# Refining a nanobody against a DUF3349 protein

The starting design is a 124-residue nanobody (VHH) that sits against loops and adjoining helices of a DUF3349 domain-containing protein from a Gammaproteobacteria bacterium.

Target sequence: MSNTQNSELERRVDEVLFYIWDPFGFKGEPFARTEYRNYVEEVLNCLQDAKSANELTALLIDIVENRMGLVFSPEKSQTVGKLLFRHKKTIESET

Starting nanobody: DVQLVESGGGLVHPGGSLRLSCAASGRTSSIQALGWFRQAPGKDREFVAAIVWRNGNTYYADSVQGRFTISRDNDKNSVYLQMNSLKPEDTAVYYCAALVLTDDSGGGLEWVYWGRGTQVTVSS

Here is the predicted structure of the unmutated complex.
């Protein structure tokens, strides 16, 4: 994946984590736009090596339940994981 | 179903300290986190700090990191915000809020319950 493709994937990860995943419910709070920035790099690194959406789903569940300590829908984590993986595949298909 | 009551606001000189309290009552078993938000006149409400109920992890807005400390009383449904090194830009109404799991967000979390707020004024 090129540097330009990586930058675009990072931008999409940042948007998905804030607007769609959003375990702290911050999307209605525009001042909080960067509160997930520490996770963007970790998710991006996982995506670059991922063979399926399952790896993203497992990472997202681990972050919310084990690191944040929040109870969060496994179905929502799966939906977000699939979305992130689709973005990777879409960008990889752009030549 | 959750009621939040803030206290401890007041007037303080720059560099001073205040301690805010928030007492939660009602159906508190649904609470995943308690937090503080603030709103200055003419500005958007902003996140200040949160503490996650299950593990005690704390989160802070960049503007207050190192100056404010959120804590909780394990025997009570109460949280505290210790505010040190206060600045005029910290002047705002401070709201306690509760993060809960809702069906409306597809099984996600939302800040649903809010206190009425307590005024903090930092002025010479």
């Amino acid at each position: 994946m090129s540097n330009t493709q990586n930058s675009e994937l990072e931008r999409r990860v940042d948007e998905v984590l804030f607007y769609i995943w959003d375990p702290f419910g911050f999307k209605g709070e525009p001042f909080a736009r960067t509160e997930y920035r520490n996770y963007v790099e970790e998710v991006l690194n996982c995506l670059q090596d991922a063979k399926s959406a399952n790896e993203l789903t497992a990472l997202l569940i681990d972050i919310v339940e084990n690191r944040m300590g929040l109870v969060f829908s496994p179905e929502k984590s799966q939906t977000v994981g699939k979305l992130l993986f689709r973005h990777k595949k879409t960008i990889e298909s752009e030549t | 179903d959750v009621q939040l009551v803030e206290s401890g606001g007041g007037l303080v000189h720059p560099g001073g300290s205040l301690r805010l309290s928030c007492a939660a009552s009602g159906r508190t078993s649904s609470i995943q986190a308690l937090g503080w938000f603030r709103q200055a006149p003419g500005k958007d409400r902003e996140f200040v700090a949160a503490i996650v109920w299950r593990n005690g992890n704390t989160y802070y807005a960049d503007s207050v990191q190192g100056r404010f400390t959120i804590s909780r009383d394990n025997d009570k449904n109460s949280v505290y915000l210790q505010m040190n090194s206060l600045k005029p830009e910290d002047t705002a109404v401070y709201y306690c809020a509760a993060l809960v799991l809702t069906d409306d967000s597809g099984g996600g979390l939302e800040w649903v319950y809010w206190g009425r707020g307590t005024q903090v004024t930092v002025s010479s």

Residues are numbered sequentially along each chain, without an antibody numbering scheme. The nanobody's CDR2 lies against target Phe24 and the stretch from Glu65 to Leu70, while CDR1 meets target Val71. CDR3 spans the target loops around Phe24 and Phe72, and the framework adds salt bridges to target Glu29 and Arg37.

All structures and binding effects here are computed, and would need experiments to confirm them. Each mutant is compared with its parent, the best design up to that point.

## The CDR loops

Predicted affinity after R54W and G108Y stands far below that of the parent. Nanobody Arg54 hydrogen-bonds to the backbone of target Glu65 and Gly69, while nanobody Gly108 only grazes target Phe72 and Lys76. The mutant cannot be placed reliably. Losing arginine's hydrogen bonds is a plausible cause, but the mutations cannot be judged separately.

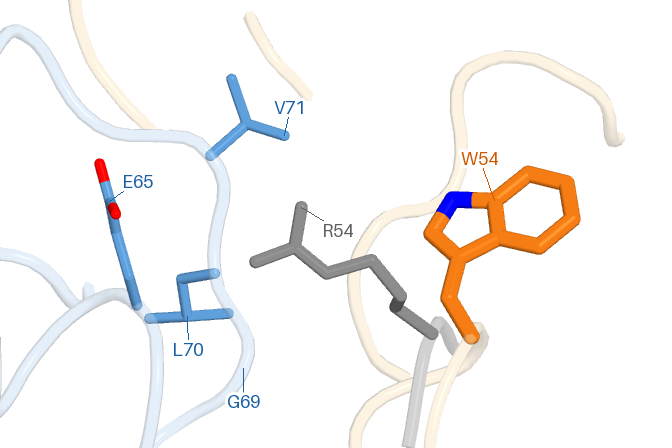
R54W near target Glu65, Gly69, Leu70 and Val71, with the old side chain gray, the new one orange and target residues blue. Each close-up shows one of several predicted models, with close polar atoms joined by dashes; the discussion ignores those that don't recur across predictions.

With L109D, predicted affinity is maintained. Nanobody Leu109 rests against target Pro23, Leu70 and Phe72, whereas aspartate only skims that area. Giving up this hydrophobic packing costs surprisingly little, suggesting that it is not essential. The parent stays.

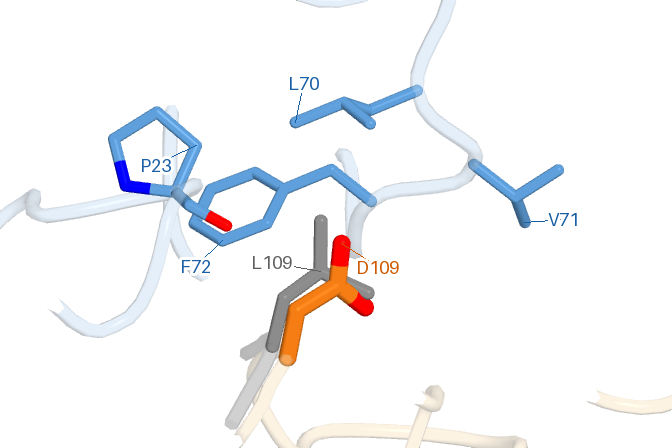
L109D beside target Pro23, Leu70, Val71 and Phe72.

The expectation is that L101V leaves binding about unchanged. Leucine and the shorter valine both just brush target Val71, so there appears to be little packing to lose. The mutation is not kept.

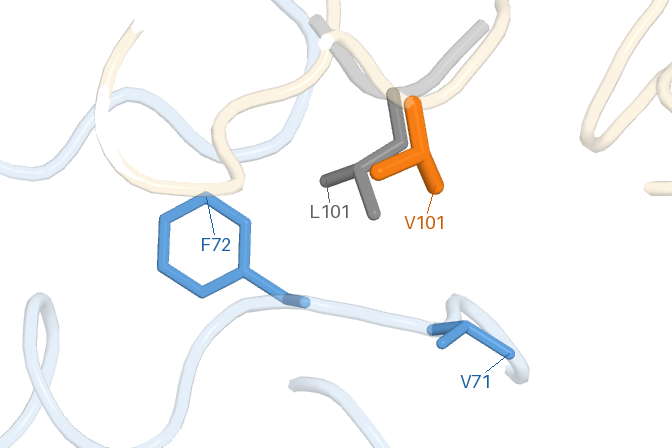
L101V beside target Val71 and Phe72.

The modelled interaction of the V52I mutant keeps roughly the strength of the parent. Like valine, isoleucine sits against target Phe24, Gly69 and Leu70. Its extra carbon seems to fit without finding a new partner, and valine stays.

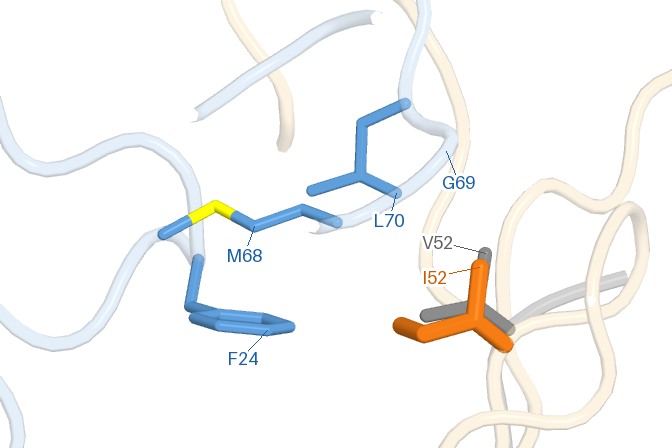
V52I among target Phe24, Met68, Gly69 and Leu70.

## Around the target's Phe24 loop

The computed interface for W111V is likely worse than the parent's. Nanobody Trp111 hydrogen-bonds to the backbone of target Phe24 and lies against target Phe26. Valine has neither the indole NH nor the broad ring, which could explain the decline, although the mutant yields no dependable structure.

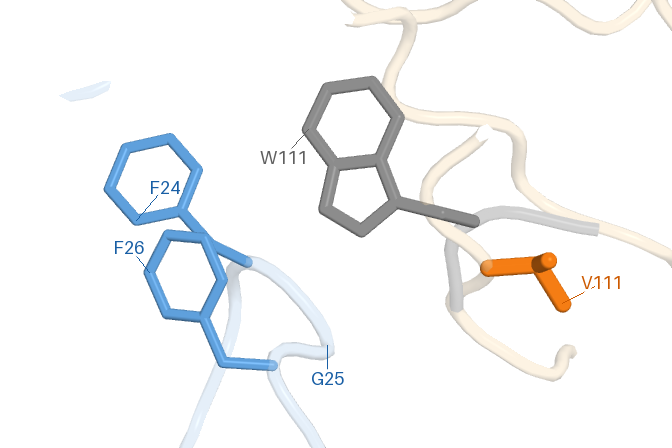
W111V beside target Phe24, Gly25 and Phe26.

Predicted affinity after Y59I stands far above that of the parent. Both side chains contact target Phe24, and nanobody Asn57 actually loses its hydrogen bond to the backbone of target Arg67. The contacts alone do not explain the gain, though a compact, branched hydrophobe may fit beside the phenylalanine more easily than a long phenol does. This mutant becomes the parent.

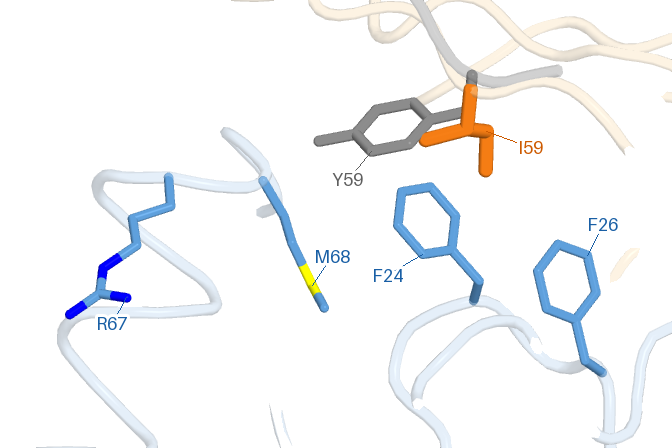
Y59I among target Phe24, Phe26, Arg67 and Met68.

With L99Y, predicted affinity worsens sharply. Nanobody Leu99 simply rests on target Phe24. Tyrosine adds packing with target Pro23 and Leu70 and hydrogen bonds to the backbone from Pro23 to Gly25. Elsewhere, however, nanobody Phe37 leaves target Glu29, and nanobody Asp62 trades its salt bridge with target Arg37 for a hydrogen bond to Thr34. The larger ring may win local contacts by shifting the whole binder.

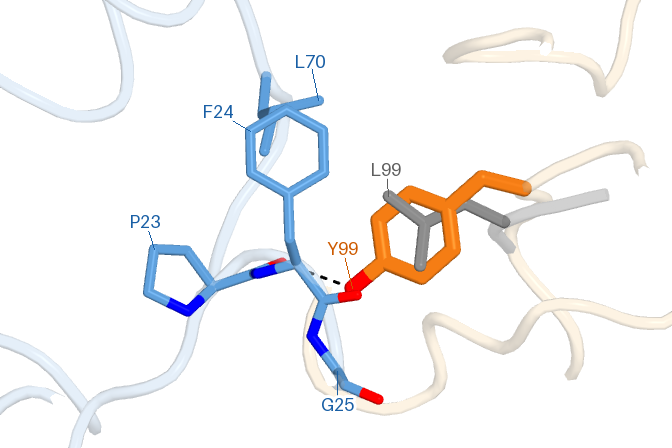
L99Y among target Pro23, Phe24, Gly25 and Leu70.

V52L is expected to weaken binding greatly. The parent's valine nestles against target Phe24, Gly69 and Leu70, but the leucine mutant has no trustworthy placement. Since isoleucine is tolerated and is the same size as leucine, shape probably matters: this site seems to prefer branching next to the backbone.

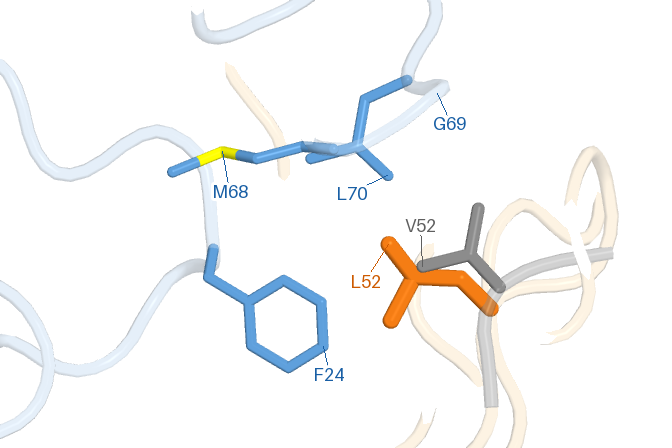
V52L among target Phe24, Met68, Gly69 and Leu70.

## The CDR2 and CDR3 contact surfaces

The mutant combining W53L and G108L gains predicted binding strength over the parent. Nanobody position 53 has no lasting target contact before or after, whereas the new Leu108 settles against target Phe72 and Lys76, which glycine hardly reaches. Nanobody Val52 and Asn57 also pick up target Met68, while nanobody Leu109 loses target Pro23. Leucine plausibly suits the phenyl ring and lysine's hydrocarbon stem, but either mutation could be responsible. Both are carried forward.

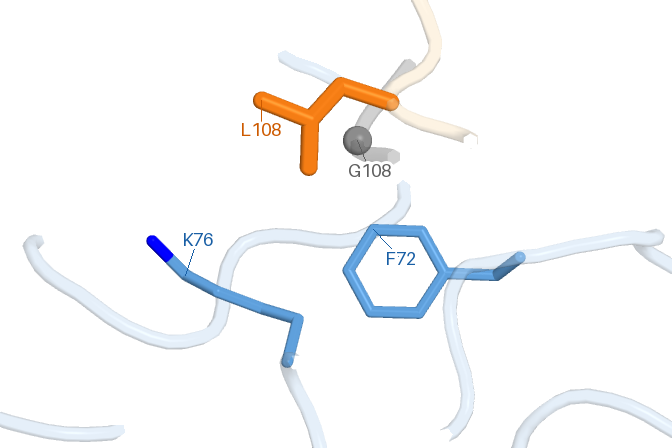
G108L beside target Phe72 and Lys76.

The modelled interface for the reversal I59Y is likely worse than the parent's. Nanobody Ile59 now contacts target Phe24 and Phe26, and tyrosine keeps only Phe24. Nanobody Asn55 and Asn57 regain hydrogen bonds to the target backbone, but framework Phe37 and Arg45 lose their hold on target Glu29. This supports isoleucine, and suggests that those hydrogen bonds do not repay the lost contacts.

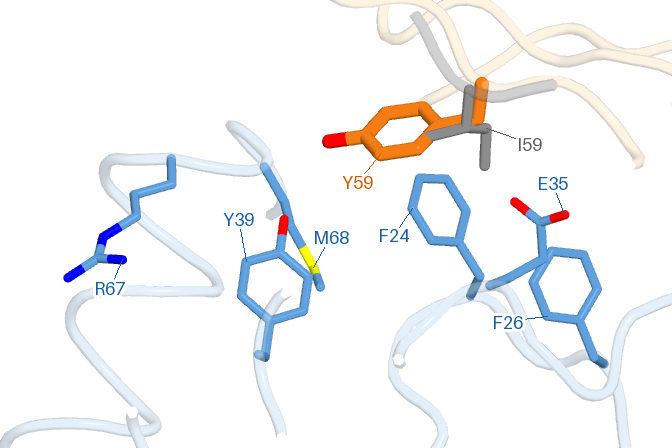
I59Y among target Phe24, Phe26, Glu35, Tyr39, Arg67 and Met68.

Computed affinity after R54N and W111T stands far below that of the parent, and no reliable complex emerges. Nanobody Arg54 normally bonds to the target backbone at Glu65 and Gly69, and nanobody Trp111 does so at target Phe24. Asparagine and threonine can form hydrogen bonds but may be too short here. Their separate effects are unknown.

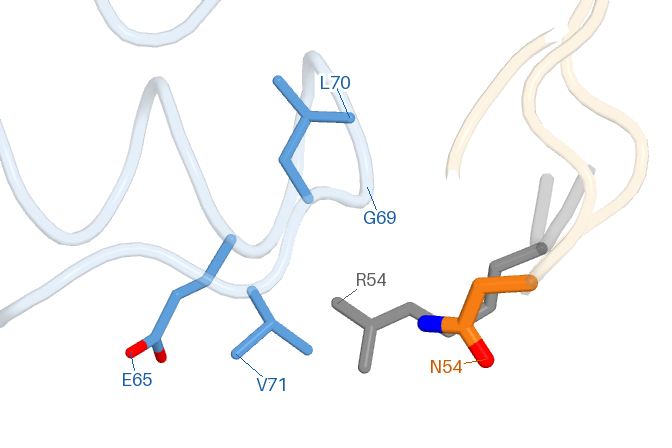
R54N near target Glu65, Gly69, Leu70 and Val71.

With G106L, predicted affinity holds about steady. Glycine grazes target Ser73, and leucine makes only glancing contact with Ser73 and Lys76, while nanobody Leu108 slips off target Phe72. The added side chain apparently finds nowhere to bury itself and is not kept.

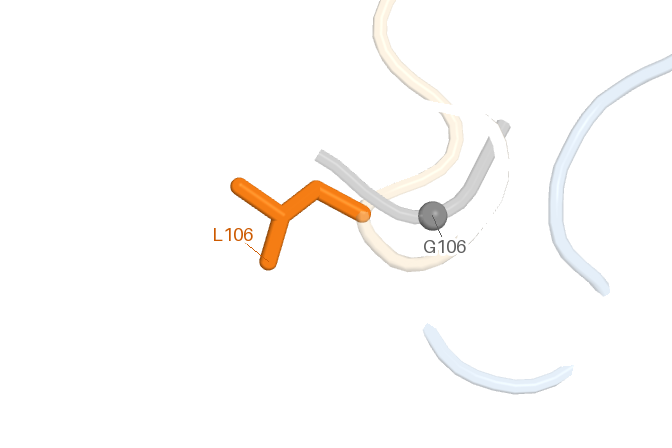
G106L, with no target residue close enough to be drawn.

The prediction is that L99R weakens binding severely. It replaces a hydrophobic partner of target Phe24 with a long, charged side chain, and the mutant's position becomes uncertain. Taken with the tyrosine result, this suggests that nanobody position 99 suits a nonpolar residue of moderate size.

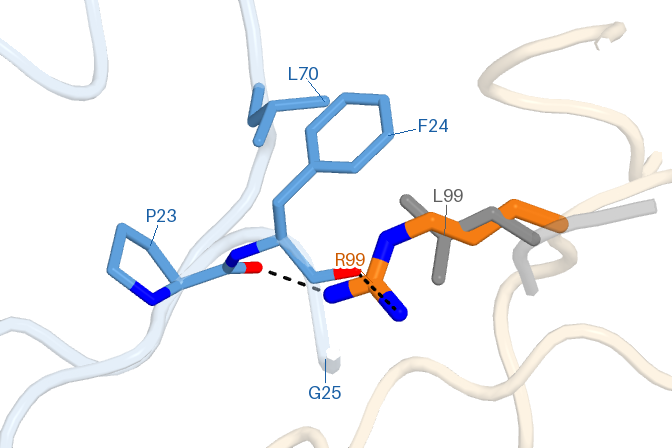
L99R among target Pro23, Phe24, Gly25 and Leu70.

The modelled interaction of the L101P mutant gains strength over the parent. Leucine only brushes target Val71 and proline makes no persistent contact, so direct contacts do not account for this. Proline restricts the backbone and may steady CDR3 in a useful shape, which the earlier valine would do less effectively. The mutation joins the parent.

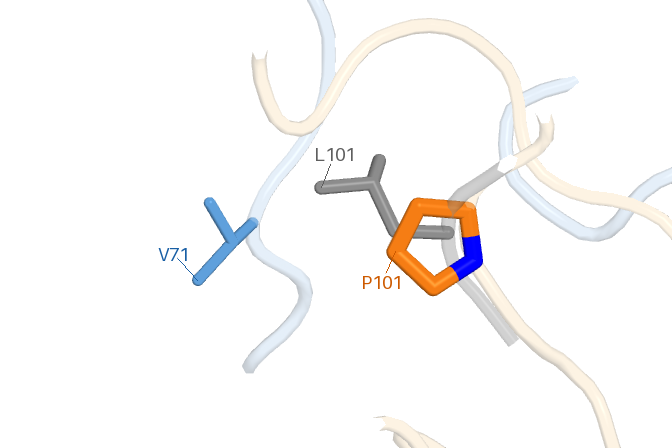
L101P near target Val71.

The computed interface for G106L, now tried alongside nanobody Pro101, is likely equal to the parent's. Light contact with target Phe72 and Ser73 gives way to a hydrogen bond from the leucine's backbone to Ser73. That bond makes no direct use of the new side chain, and glycine stays.

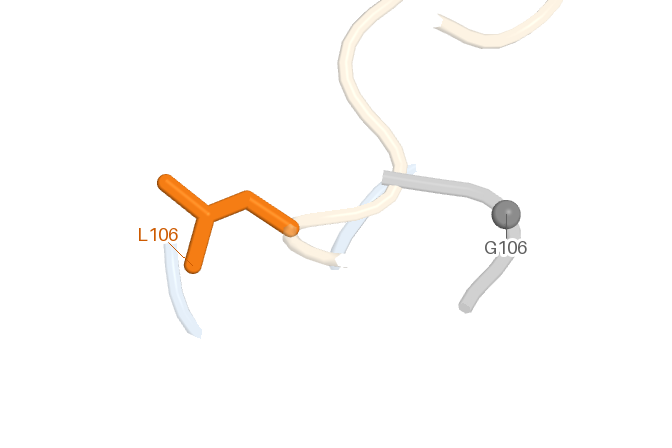
G106L with the old binder laid onto the new pose and no target residue near enough to draw.

## Along the target's Glu65 to Lys76 stretch

Predicted affinity after Q32I and I59V stands far below that of the parent. Nanobody Gln32 hydrogen-bonds to the backbone of target Val71; isoleucine's side chain cannot, and it meets target Leu70 instead. Valine at nanobody position 59 keeps target Phe24 but loses Phe26. The framework salt bridges to target Glu29 and Arg37 also disappear, and either mutation could drive this wider loosening.

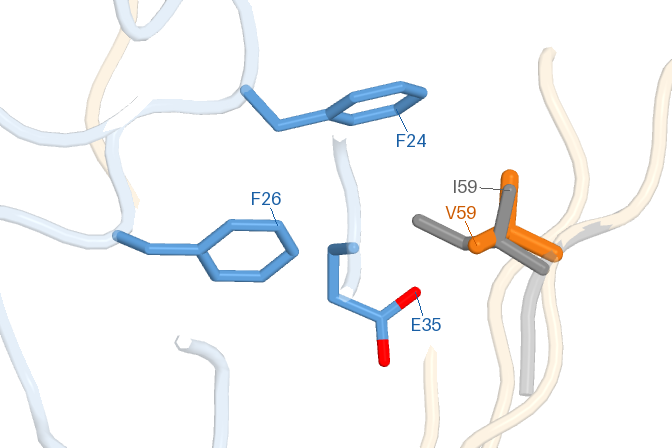
I59V beside target Phe24, Phe26 and Glu35.

With R54F and L108W, computed affinity drops steeply. Phenylalanine cannot reproduce arginine's hydrogen bonds and merely grazes target Gly69. Tryptophan keeps leucine's contact with target Lys76 but not Phe72, which nanobody Leu109 also loses. Missing hydrogen bonds, excess bulk or both may be responsible.

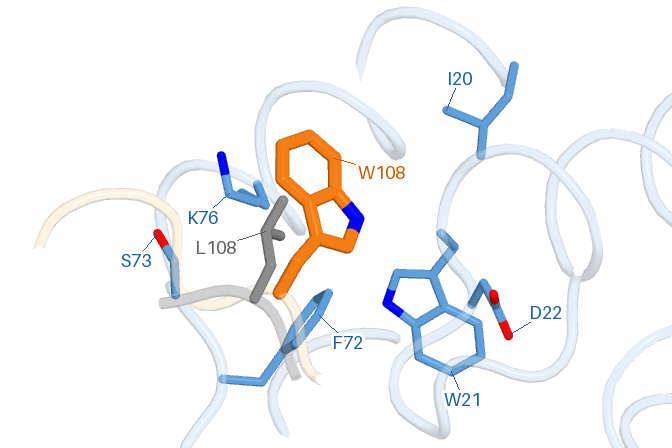
L108W among target Ile20, Trp21, Asp22, Phe72, Ser73 and Lys76.

Q32W is expected to weaken binding greatly. The parent's glutamine lies against target Val71 and bonds to its backbone, while the mutant gives no convincing arrangement to inspect. A rigid indole is probably a poor substitute for a slender, flexible amide here.

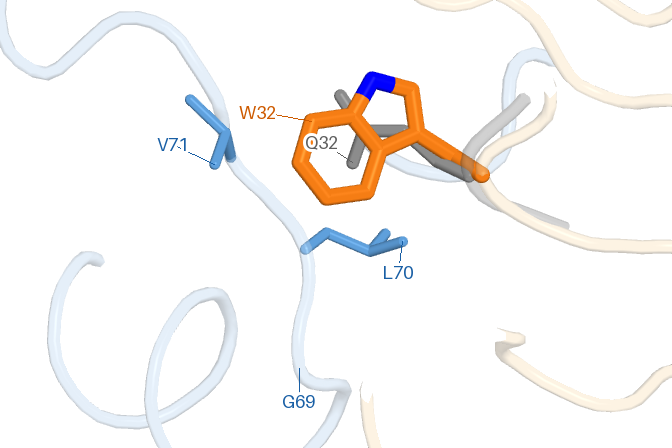
Q32W near target Gly69, Leu70 and Val71.

The mutant carrying R54N and N55T loses a great deal of predicted binding strength against the parent. Nanobody position 54 gives up its bonds to the backbone of target Glu65 and Gly69. Position 55 loses its bond to the backbone of target Arg67, with threonine only skimming target Met68 and Gly69. Nanobody Val52 and Asn57 also release Met68, suggesting that these polar contacts together help seat CDR2.

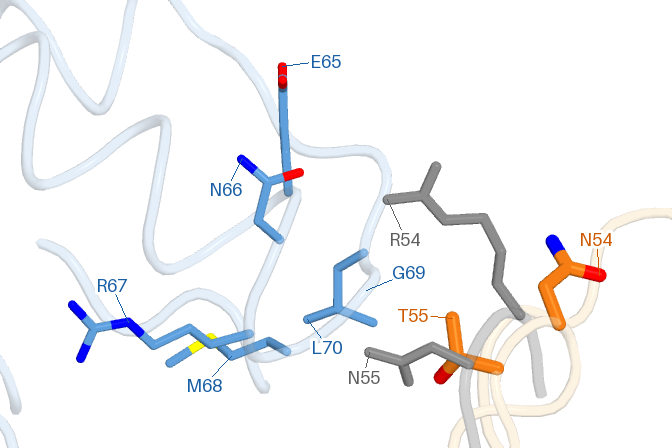
N55T and R54N beside the target stretch from Glu65 to Leu70.

## The whole interface

The best design carries W53L, Y59I, L101P and G108L. It is predicted to bind far better than the starting nanobody, and its interface is modelled with confidence.

Final nanobody: DVQLVESGGGLVHPGGSLRLSCAASGRTSSIQALGWFRQAPGKDREFVAAIVLRNGNTIYADSVQGRFTISRDNDKNSVYLQMNSLKPEDTAVYYCAALVPTDDSGGLLEWVYWGRGTQVTVSS

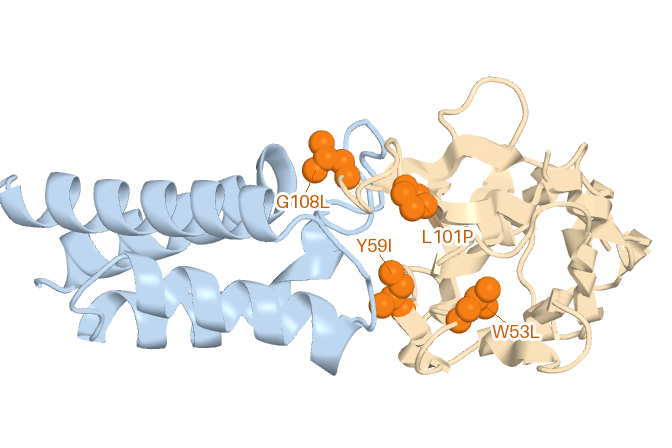
The final complex, with the target pale blue, the binder pale orange and side chains that differ from the start as orange spheres.

The predictions favor closely fitting aliphatic side chains around target Phe24 and Phe26: on the nanobody, isoleucine at 59, leucine at 99, and valine or isoleucine at 52. Beside them, nanobody Trp111 supplies both a ring and a hydrogen bond. In CDR3 they also favor proline at 101, and leucine at 108 against target Phe72 and Lys76, although that leucine's benefit is seen only together with W53L.

Around this core, the predictions favor keeping nanobody Gln32, Arg54 and Asn55 as polar partners for the target backbone, with the evidence for Arg54 and Asn55 coming only from paired mutations. The best design also retains the salt bridges from nanobody Arg45 and Asp62 to target Glu29 and Arg37. The modelled results argue against tyrosine at nanobody position 59, tyrosine or arginine at 99, leucine at 52, tryptophan at 32 and a small residue at 111, and against gaining local hydrogen bonds at the expense of the framework's contacts.